The target is the enterocin A immunity protein from Enterococcus.

Target sequence: MSEEKKEIVESLVALKDSLSKIEYVDRQEIQKLIDDTIIEIQDARCEGIKISVALSKVIEKMNRSLAFNGLKLDRQTSLIWDHLKDLYDKSKRSERTAVSILKGLWGMNS

Starting minibinder sequence: SRETQRRLQELKAQLVATDDRETKRRIAAEMIELQKRGVKEMLRALGRPNELLEDVVIFLEHQLDKAENDDEAVDEVADTQKELMGV

The predicted pose of the binder on its target:
């Protein structure tokens, strides 16, 4: 398993564990999504853009929970979350390439 | 390919003209399906694997899943489709 995938899985495990100490109405839903994402990323076929796509589900759920559903993080969980967001930003290189290709195929006068 | 591009431009014009979320969802989904079909045809014509084009298909499938299953993502997906077709 690549070093990128190892770091992401370790950060996801840390986030899941730290969330266990936080009172939040949909905590278990986030933790299940994290578990499913770990399984997906650990699959040997999960390479390239599939990593960022898999991770994006957790990122999007966390962002919505923090912005709109009352989730509050303690300091430890916030640090873990910040690190995971950084890993996600780094994983998006393939997605940006896909957007550039699509712009070239359909988005210009041709 | 020319027909696909023409149809995508028609759909983009409709997408720009609407603020209704359900209408945005329907239009964006149609645009994504047309784009995905076009990329799959390119892969077939190439006659061998191409990682970049396969990644484009995966990206489009993810965009479609967001538009269909996440009401809050519809505006983001629609904005992506507008940007793909030009400003």
């Amino acid at each position: 398993m690549s070093e990128e995938k190892k770091e992401i899985v370790e950060s996801l495990v840390a986030l899941k564990d730290s969330l266990s100490k936080i009172e939040y109405v949909d905590r278990q839903e986030i933790q299940k999504l994290i578990d499913d994402t770990i399984i997906e990323i650990q699959d040997a076929r999960c390479e390239g853009i599939k990593i960022s796509v898999a991770l994006s589900k957790v990122i999007e759920k966390m962002n919505r929970s923090l912005a709109f559903n009352g989730l509050k993080l303690d300091r430890q969980t916030s640090l873990i979350w910040d690190h995971l967001k950084d890993l996600y930003d780094k994983s998006k290189r393939s997605e940006r390439t896909a957007v550039s290709i699509l712009k070239g195929l359909w988005g210009m006068n041709s | 390919s020319r027909e696909t591009q023409r149809r995508l431009q028609e759909l983009k014009a409709q997408l720009v003209a609407t603020d209704d979320r359900e209408t945005k969802r329907r239009i964006a989904a149609e645009m994504i399906e047309l784009q995905k079909r076009g990329v799959k045809e390119m892969l077939r014509a190439l006659g061998r694997p191409n990682e970049l084009l396969e990644d484009v298909v995966i990206f489009l499938e993810h965009q479609l899943d967001k538009a269909e299953n996440d009401d809050e993502a519809v505006d983001e997906v629609a904005d992506t489709q507008k940007e793909l077709m030009g400003v």

All structures and effects on binding described here are computed, not measured.

## Trial 1: positions 52 and 70

The binder swaps Leu52Ile/Asp70Leu are predicted to be tolerated, and the starting design remains the incumbent. Ile52 rests against target Ile101 as leucine does. Leu70 gives up a salt bridge to target Arg64 but also removes a negative charge near target Glu60, effects that may cancel.

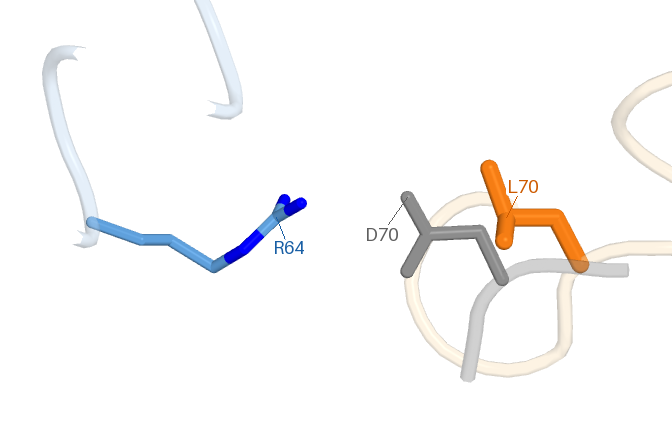
Asp70Leu beside target Arg64, with the old side chain in gray, the new one in orange and the target in blue. Throughout, dashed lines are the polar contacts of just the one model drawn; some don't hold up in repeat predictions, and the text doesn't count them.

## Trial 2: position 84

Leu84Ile makes the design more likely to bind, by the model, and is carried forward. Leu84 contacts target Val99 and Leu102 and forms a backbone hydrogen bond with Gly107; Ile84 retains only Leu102. Binder Glu83 now meets target Val99, while binder Leu52 loosens from target Ile101. The branched isoleucine may seat helix 4 differently, but the contacts do not clearly explain the gain.

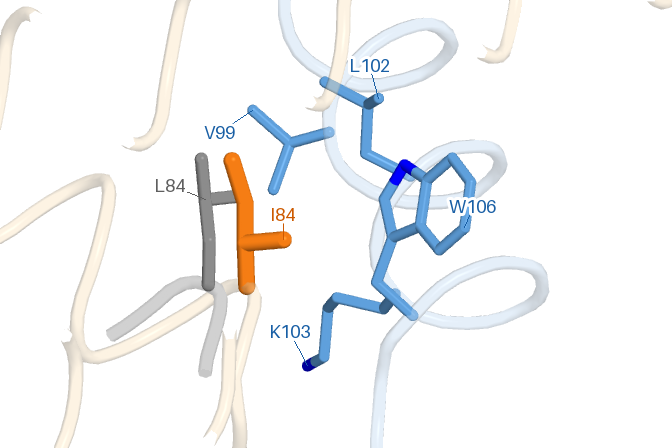
Leu84Ile among target Val99, Leu102, Lys103 and Trp106.

## Trial 3: position 51

Glu51Pro is predicted to be tolerated, leaving the incumbent unchanged. Neither side chain at this helix 3 position makes a lasting contact with the target.

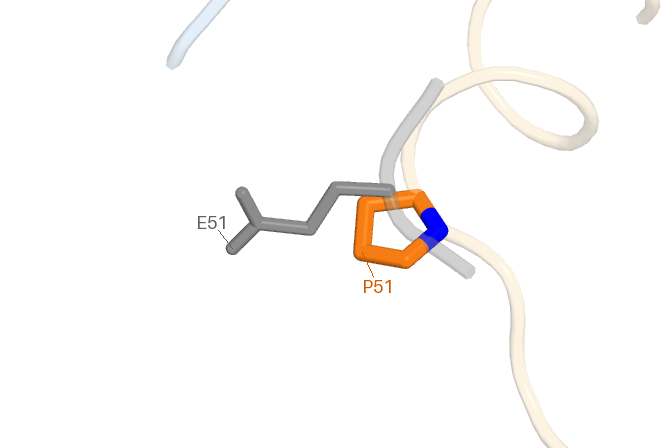
Glu51Pro, with no target residue near enough to draw.

## Trial 4: positions 35 and 59

Gln35Arg/Phe59Asp is predicted to be severely damaging and is dropped. The variant cannot be placed reliably on the target. In the incumbent, Gln35 lies against target Trp106, and Phe59 sits among target Ile49, Glu95, Ala98, Val99 and Leu102. Burying aspartate in this largely nonpolar pocket, beside a glutamate, is a likely cause, although Arg35 may contribute.

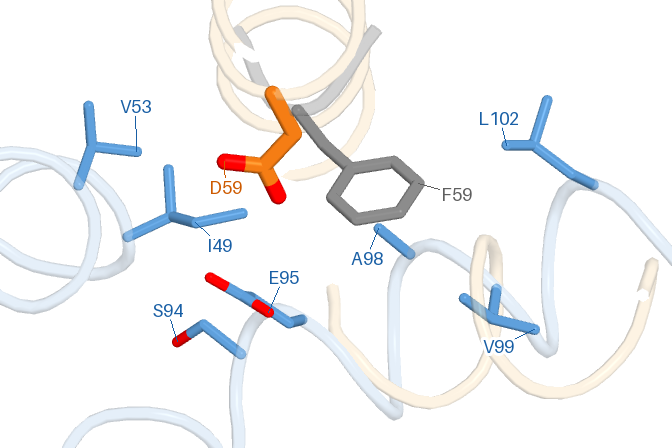
Phe59Asp, overlaid on the incumbent's pose, among target Ile49, Glu95, Ala98, Val99 and Leu102.

## Trial 5: position 52

With Leu52Lys, the design is about as likely to bind, by the model, and the incumbent stands. Leu52 only grazes target Thr97 and Ile101. Lysine lies against Ile101, probably using its hydrocarbon stem while its charge stays in solvent.

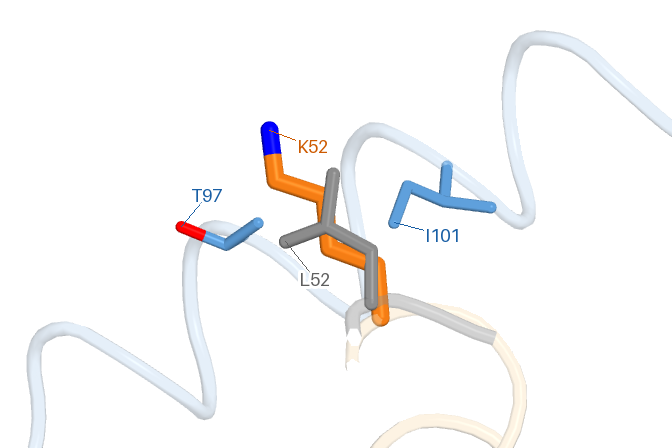
Leu52Lys near target Thr97 and Ile101.

## Trial 6: position 72

Glu72Asp is predicted to be tolerated and is not adopted. On helix 4, Glu72 brushes target Arg64 and Phe68, whereas the shorter aspartate forms a salt bridge with Arg64. Competition from water may limit the value of this pairing.

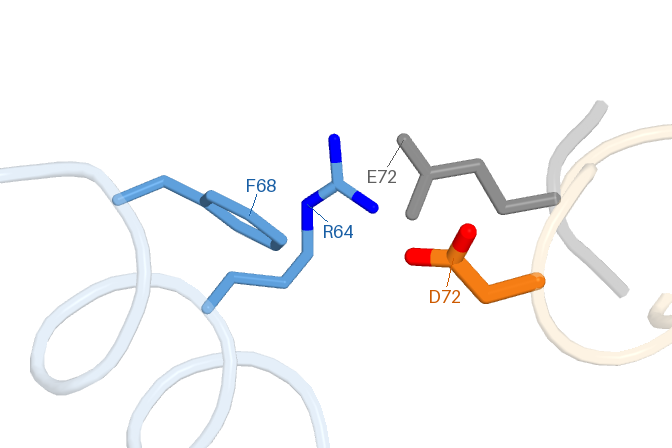
Glu72Asp beside target Arg64 and Phe68.

## Trial 7: positions 5, 83 and 84

The Gln5Met/Glu83Lys/Ile84Met variant is less likely to bind, by the model, and is set aside. Met5 replaces a hydrogen bond to the backbone of target Trp106 with packing on that residue. Lys83 leaves target Val99 and only skims Lys103, while Met84 reaches both Val99 and Leu102. The lost hydrogen bond, the charge reversal or methionine's flexibility could each contribute.

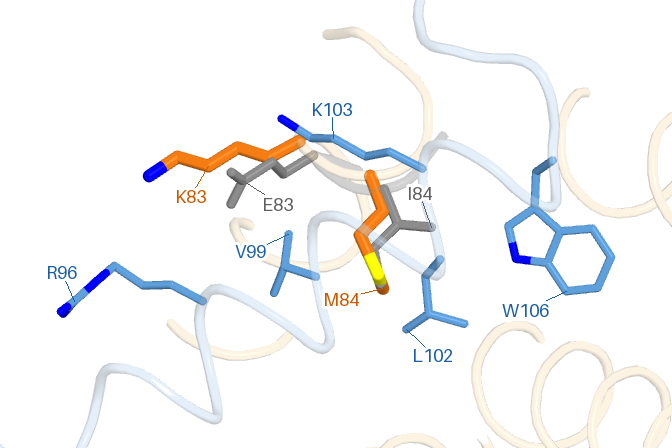
Ile84Met and Glu83Lys near target Arg96, Val99, Leu102 and Lys103.

## Trial 8: position 52

Leu52Phe is predicted to be tolerated, and the incumbent is retained. The ring contacts target Ile101 more fully than leucine does. Together with the isoleucine and lysine variants, this suggests a permissive position at the interface edge.

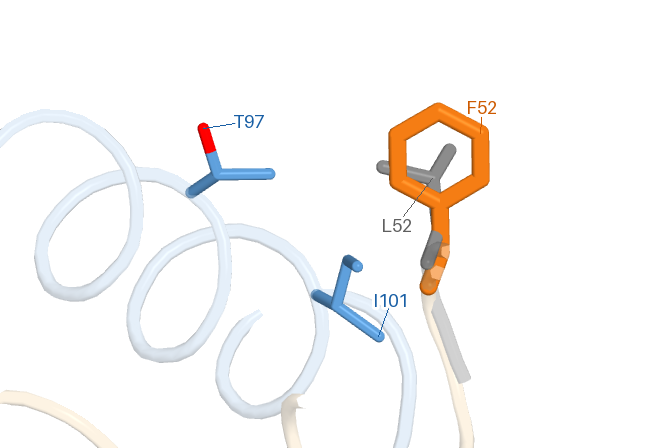
Leu52Phe next to target Thr97 and Ile101.

## Trial 9: positions 8 and 62

Leu8Arg/His62Ile is predicted to be damaging and is not kept. Arg8 still meets target Trp106, but brings charge to a hydrophobic contact. Ile62 preserves packing with target Val53 but cannot make histidine's hydrogen bond to Ser56. Binder Thr4 and Gln5 also disengage from Trp106, and binder Ile58 from target Ile49. Either swap could be responsible.

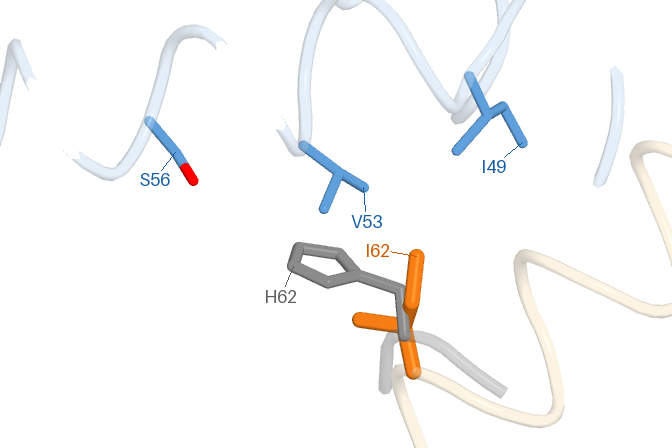
His62Ile with target Ile49, Val53 and Ser56.

## Trial 10: position 83

Glu83Gln leaves the design about as likely to bind, by the model, so the incumbent stays. Glutamine keeps the contact with target Val99, suggesting that the negative charge is dispensable. Elsewhere, binder Asp70 loses its salt bridge to target Arg64 without evident cost.

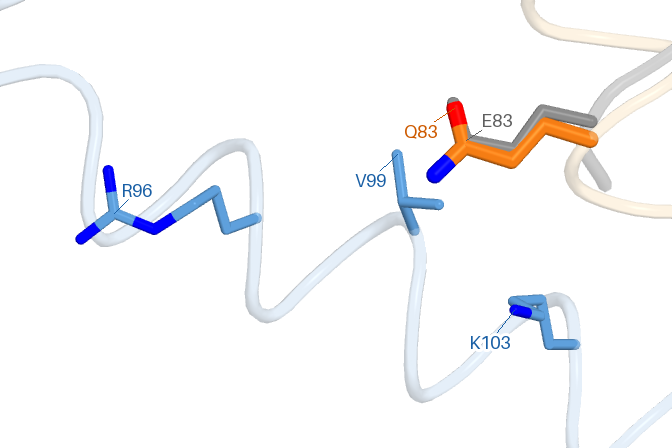
Glu83Gln near target Arg96, Val99 and Lys103.

## Trial 11: position 35

The helix 2 swap Gln35Lys is predicted to be tolerated and is not carried forward. Both side chains lie against target Trp106, which gains a contact with binder Val39 and loses those with Thr4 and Gln5. Binder Glu83 trades packing on target Val99 for a salt bridge to Lys103. These shifts appear to balance.

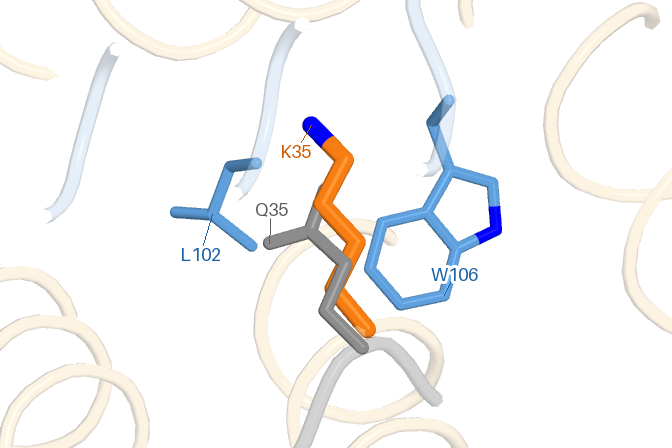
Gln35Lys beside target Leu102 and Trp106.

## Trial 12: positions 8, 59 and 84

Leu8Lys/Phe59Arg/Ile84Trp makes the design far less likely to bind, by the model, and is discarded. No dependable bound arrangement emerges. Charged residues replace the hydrophobic ones that meet target Trp106 and fill the pocket around target Ala98, while tryptophan may crowd target Leu102. As in trial 4, a charge at position 59 is suspect but not tested alone.

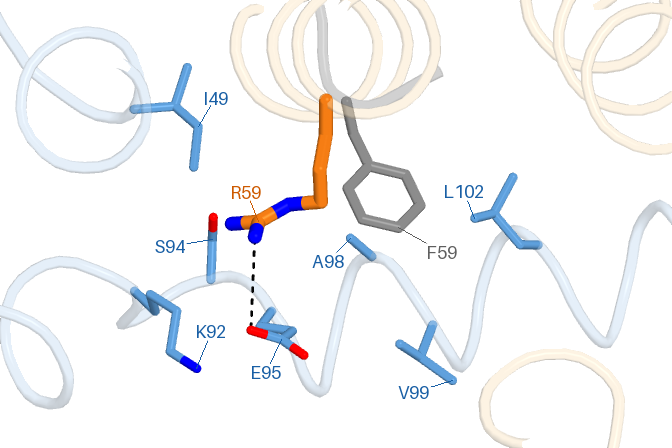
Phe59Arg among target Ile49, Glu95, Ala98, Val99 and Leu102.

## Trial 13: positions 51, 66 and 70

Glu51Pro/Lys66Arg/Asp70Asn is predicted to be strongly advantageous, and this variant becomes the incumbent. Lys66 scarcely reaches target Glu60, whereas Arg66 forms a salt bridge with it. In the adjoining loop, Asn70 gives up the bridge to target Arg64 but replaces a like-charge approach to Glu60 with a hydrogen bond. Pro51 makes no stable contact and is neutral alone, so the gain probably comes from the pair around Glu60.

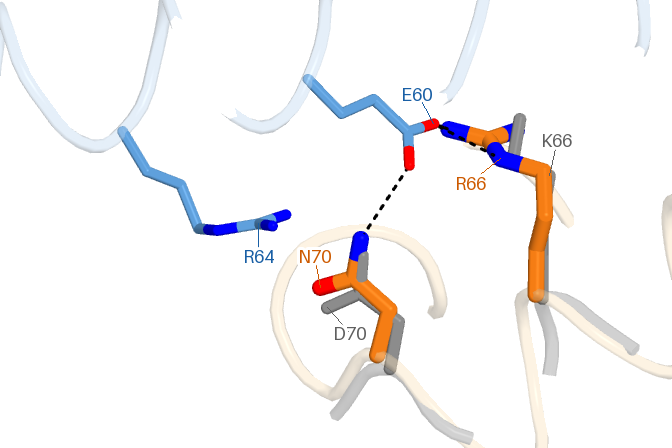
Asp70Asn and Lys66Arg with target Glu60 and Arg64.

## Trial 14: positions 9, 53 and 66

With Gln9Tyr/Leu53Ile/Arg66His, the design is far less likely to bind, by the model, and the incumbent holds. Position 9 stays marginal to target Trp106, and position 53 loses a faint contact with target Ile101. His66 packs against and hydrogen-bonds to target Glu60, but is mostly uncharged and forms no salt bridge. That loss is a plausible cause, though the other swaps cannot be excluded.

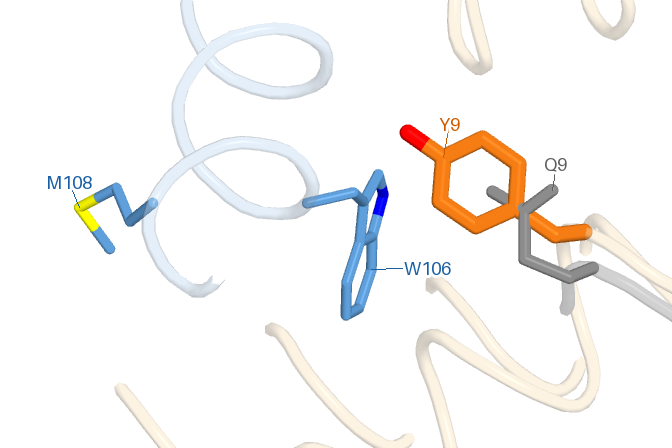
Gln9Tyr near target Trp106 and Met108.

## Trial 15: positions 5 and 55

Gln5Asn/Asp55Met is predicted to be advantageous, and both swaps join the incumbent. Asp55 contacts only target Ile49, while methionine also extends across Ser94, Thr97 and Ala98. Asn5 hydrogen-bonds to target Trp106 without glutamine's packing, and binder Leu52 settles against target Ile101. Broader nonpolar coverage at position 55 may help, but neither swap is isolated.

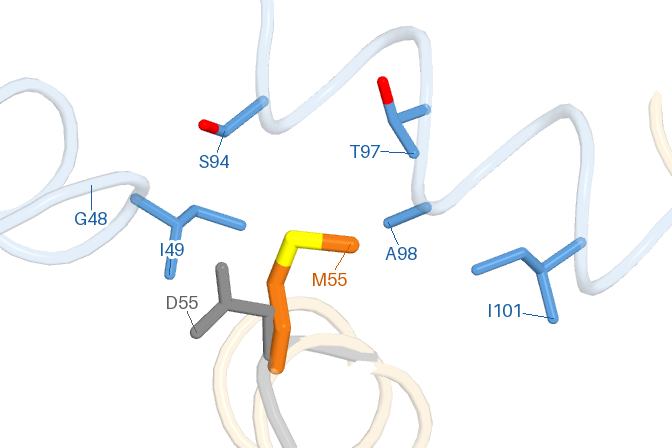
Asp55Met among target Ile49, Ser94, Thr97 and Ala98.

## Trial 16: positions 60, 72 and 83

Leu60Pro/Glu72Gln/Glu83Leu is predicted to be highly damaging and is rejected. Pro60 nearly loses leucine's contact with target Leu102. Gln72 keeps target Phe68 but not Arg64, and Leu83 keeps target Val99 but not Lys103. Binder Asn5 and Val39 also release target Trp106, although Thr4 regains it. Proline lacks a backbone amide hydrogen and may distort the middle of helix 3, the likeliest explanation.

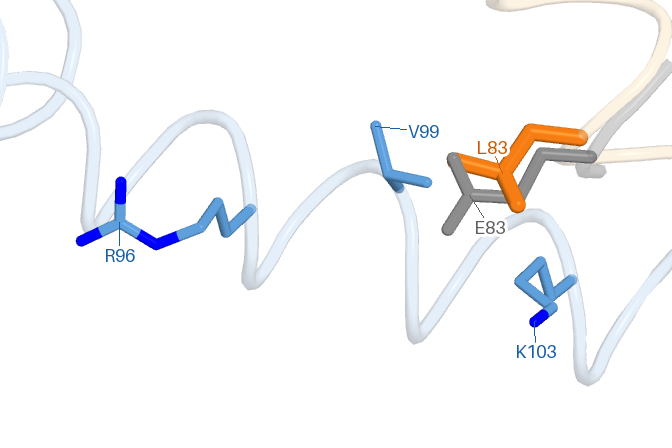
Glu83Leu beside target Arg96, Val99 and Lys103.

## Trial 17: positions 35, 55 and 59

The Gln35Lys/Met55Asp/Phe59Tyr variant is about as likely to bind, by the model, and does not replace the incumbent. Tyr59 keeps all of phenylalanine's partners, and Lys35 stays against target Trp106. Asp55 retreats to target Ile49 alone, so either the other swaps compensate or methionine matters less than its contacts suggest.

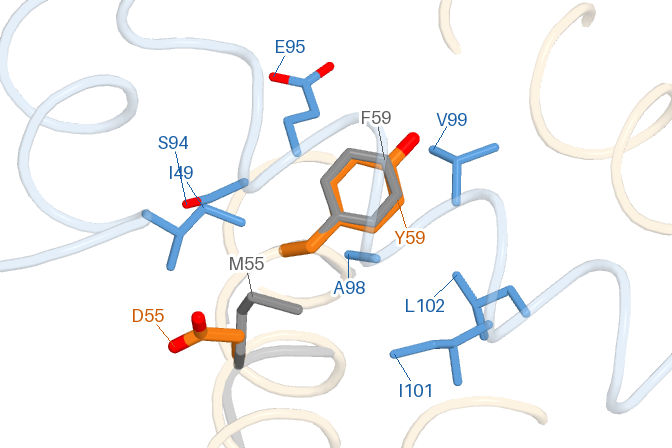
Phe59Tyr and Met55Asp with target Ile49, Ser94, Glu95, Ala98, Val99 and Leu102.

## Overall design

The best design carries Gln5Asn/Glu51Pro/Asp55Met/Lys66Arg/Asp70Asn/Leu84Ile. It is far more likely to bind than the starting design, by the model, and its interface is predicted with confidence.

Its sequence: SRETNRRLQELKAQLVATDDRETKRRIAAEMIELQKRGVKEMLRALGRPNPLLEMVVIFLEHQLDRAENNDEAVDEVADTQKEIMGV

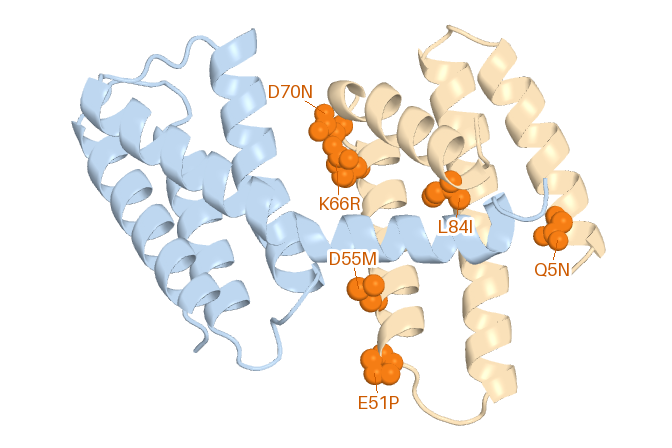
The whole complex, with the target in pale blue, the binder in pale orange and side chains that differ from the start as orange spheres.

## What the predictions favor

The predictions favor hydrophobic coverage of target Ile49, Ala98, Val99, Ile101 and Leu102. Binder helix 3 supplies most of it through an aromatic ring at position 59, phenylalanine or apparently tyrosine, flanked by Val56, Ile58, Leu60 and, less certainly, Met55. On helix 4, isoleucine is preferred to leucine at position 84. Target Trp106 is surrounded by binder Leu8, Gln35, Val39 and Met85, with a hydrogen-bonding amide at position 5.

At the polar end, the favored arrangement offers target Glu60 an arginine at binder position 66 and a neutral hydrogen-bond donor at 70, while binder His62 pairs with target Ser56. Binder positions 35, 51, 52, 72 and 83 accept the single swaps tried without predicted benefit.

The changes to avoid, all inferred from combined swaps, are charge at binder position 8 or 59, proline at 60, larger side chains at 84, and loss of the polar interactions at 5, 62 and 66.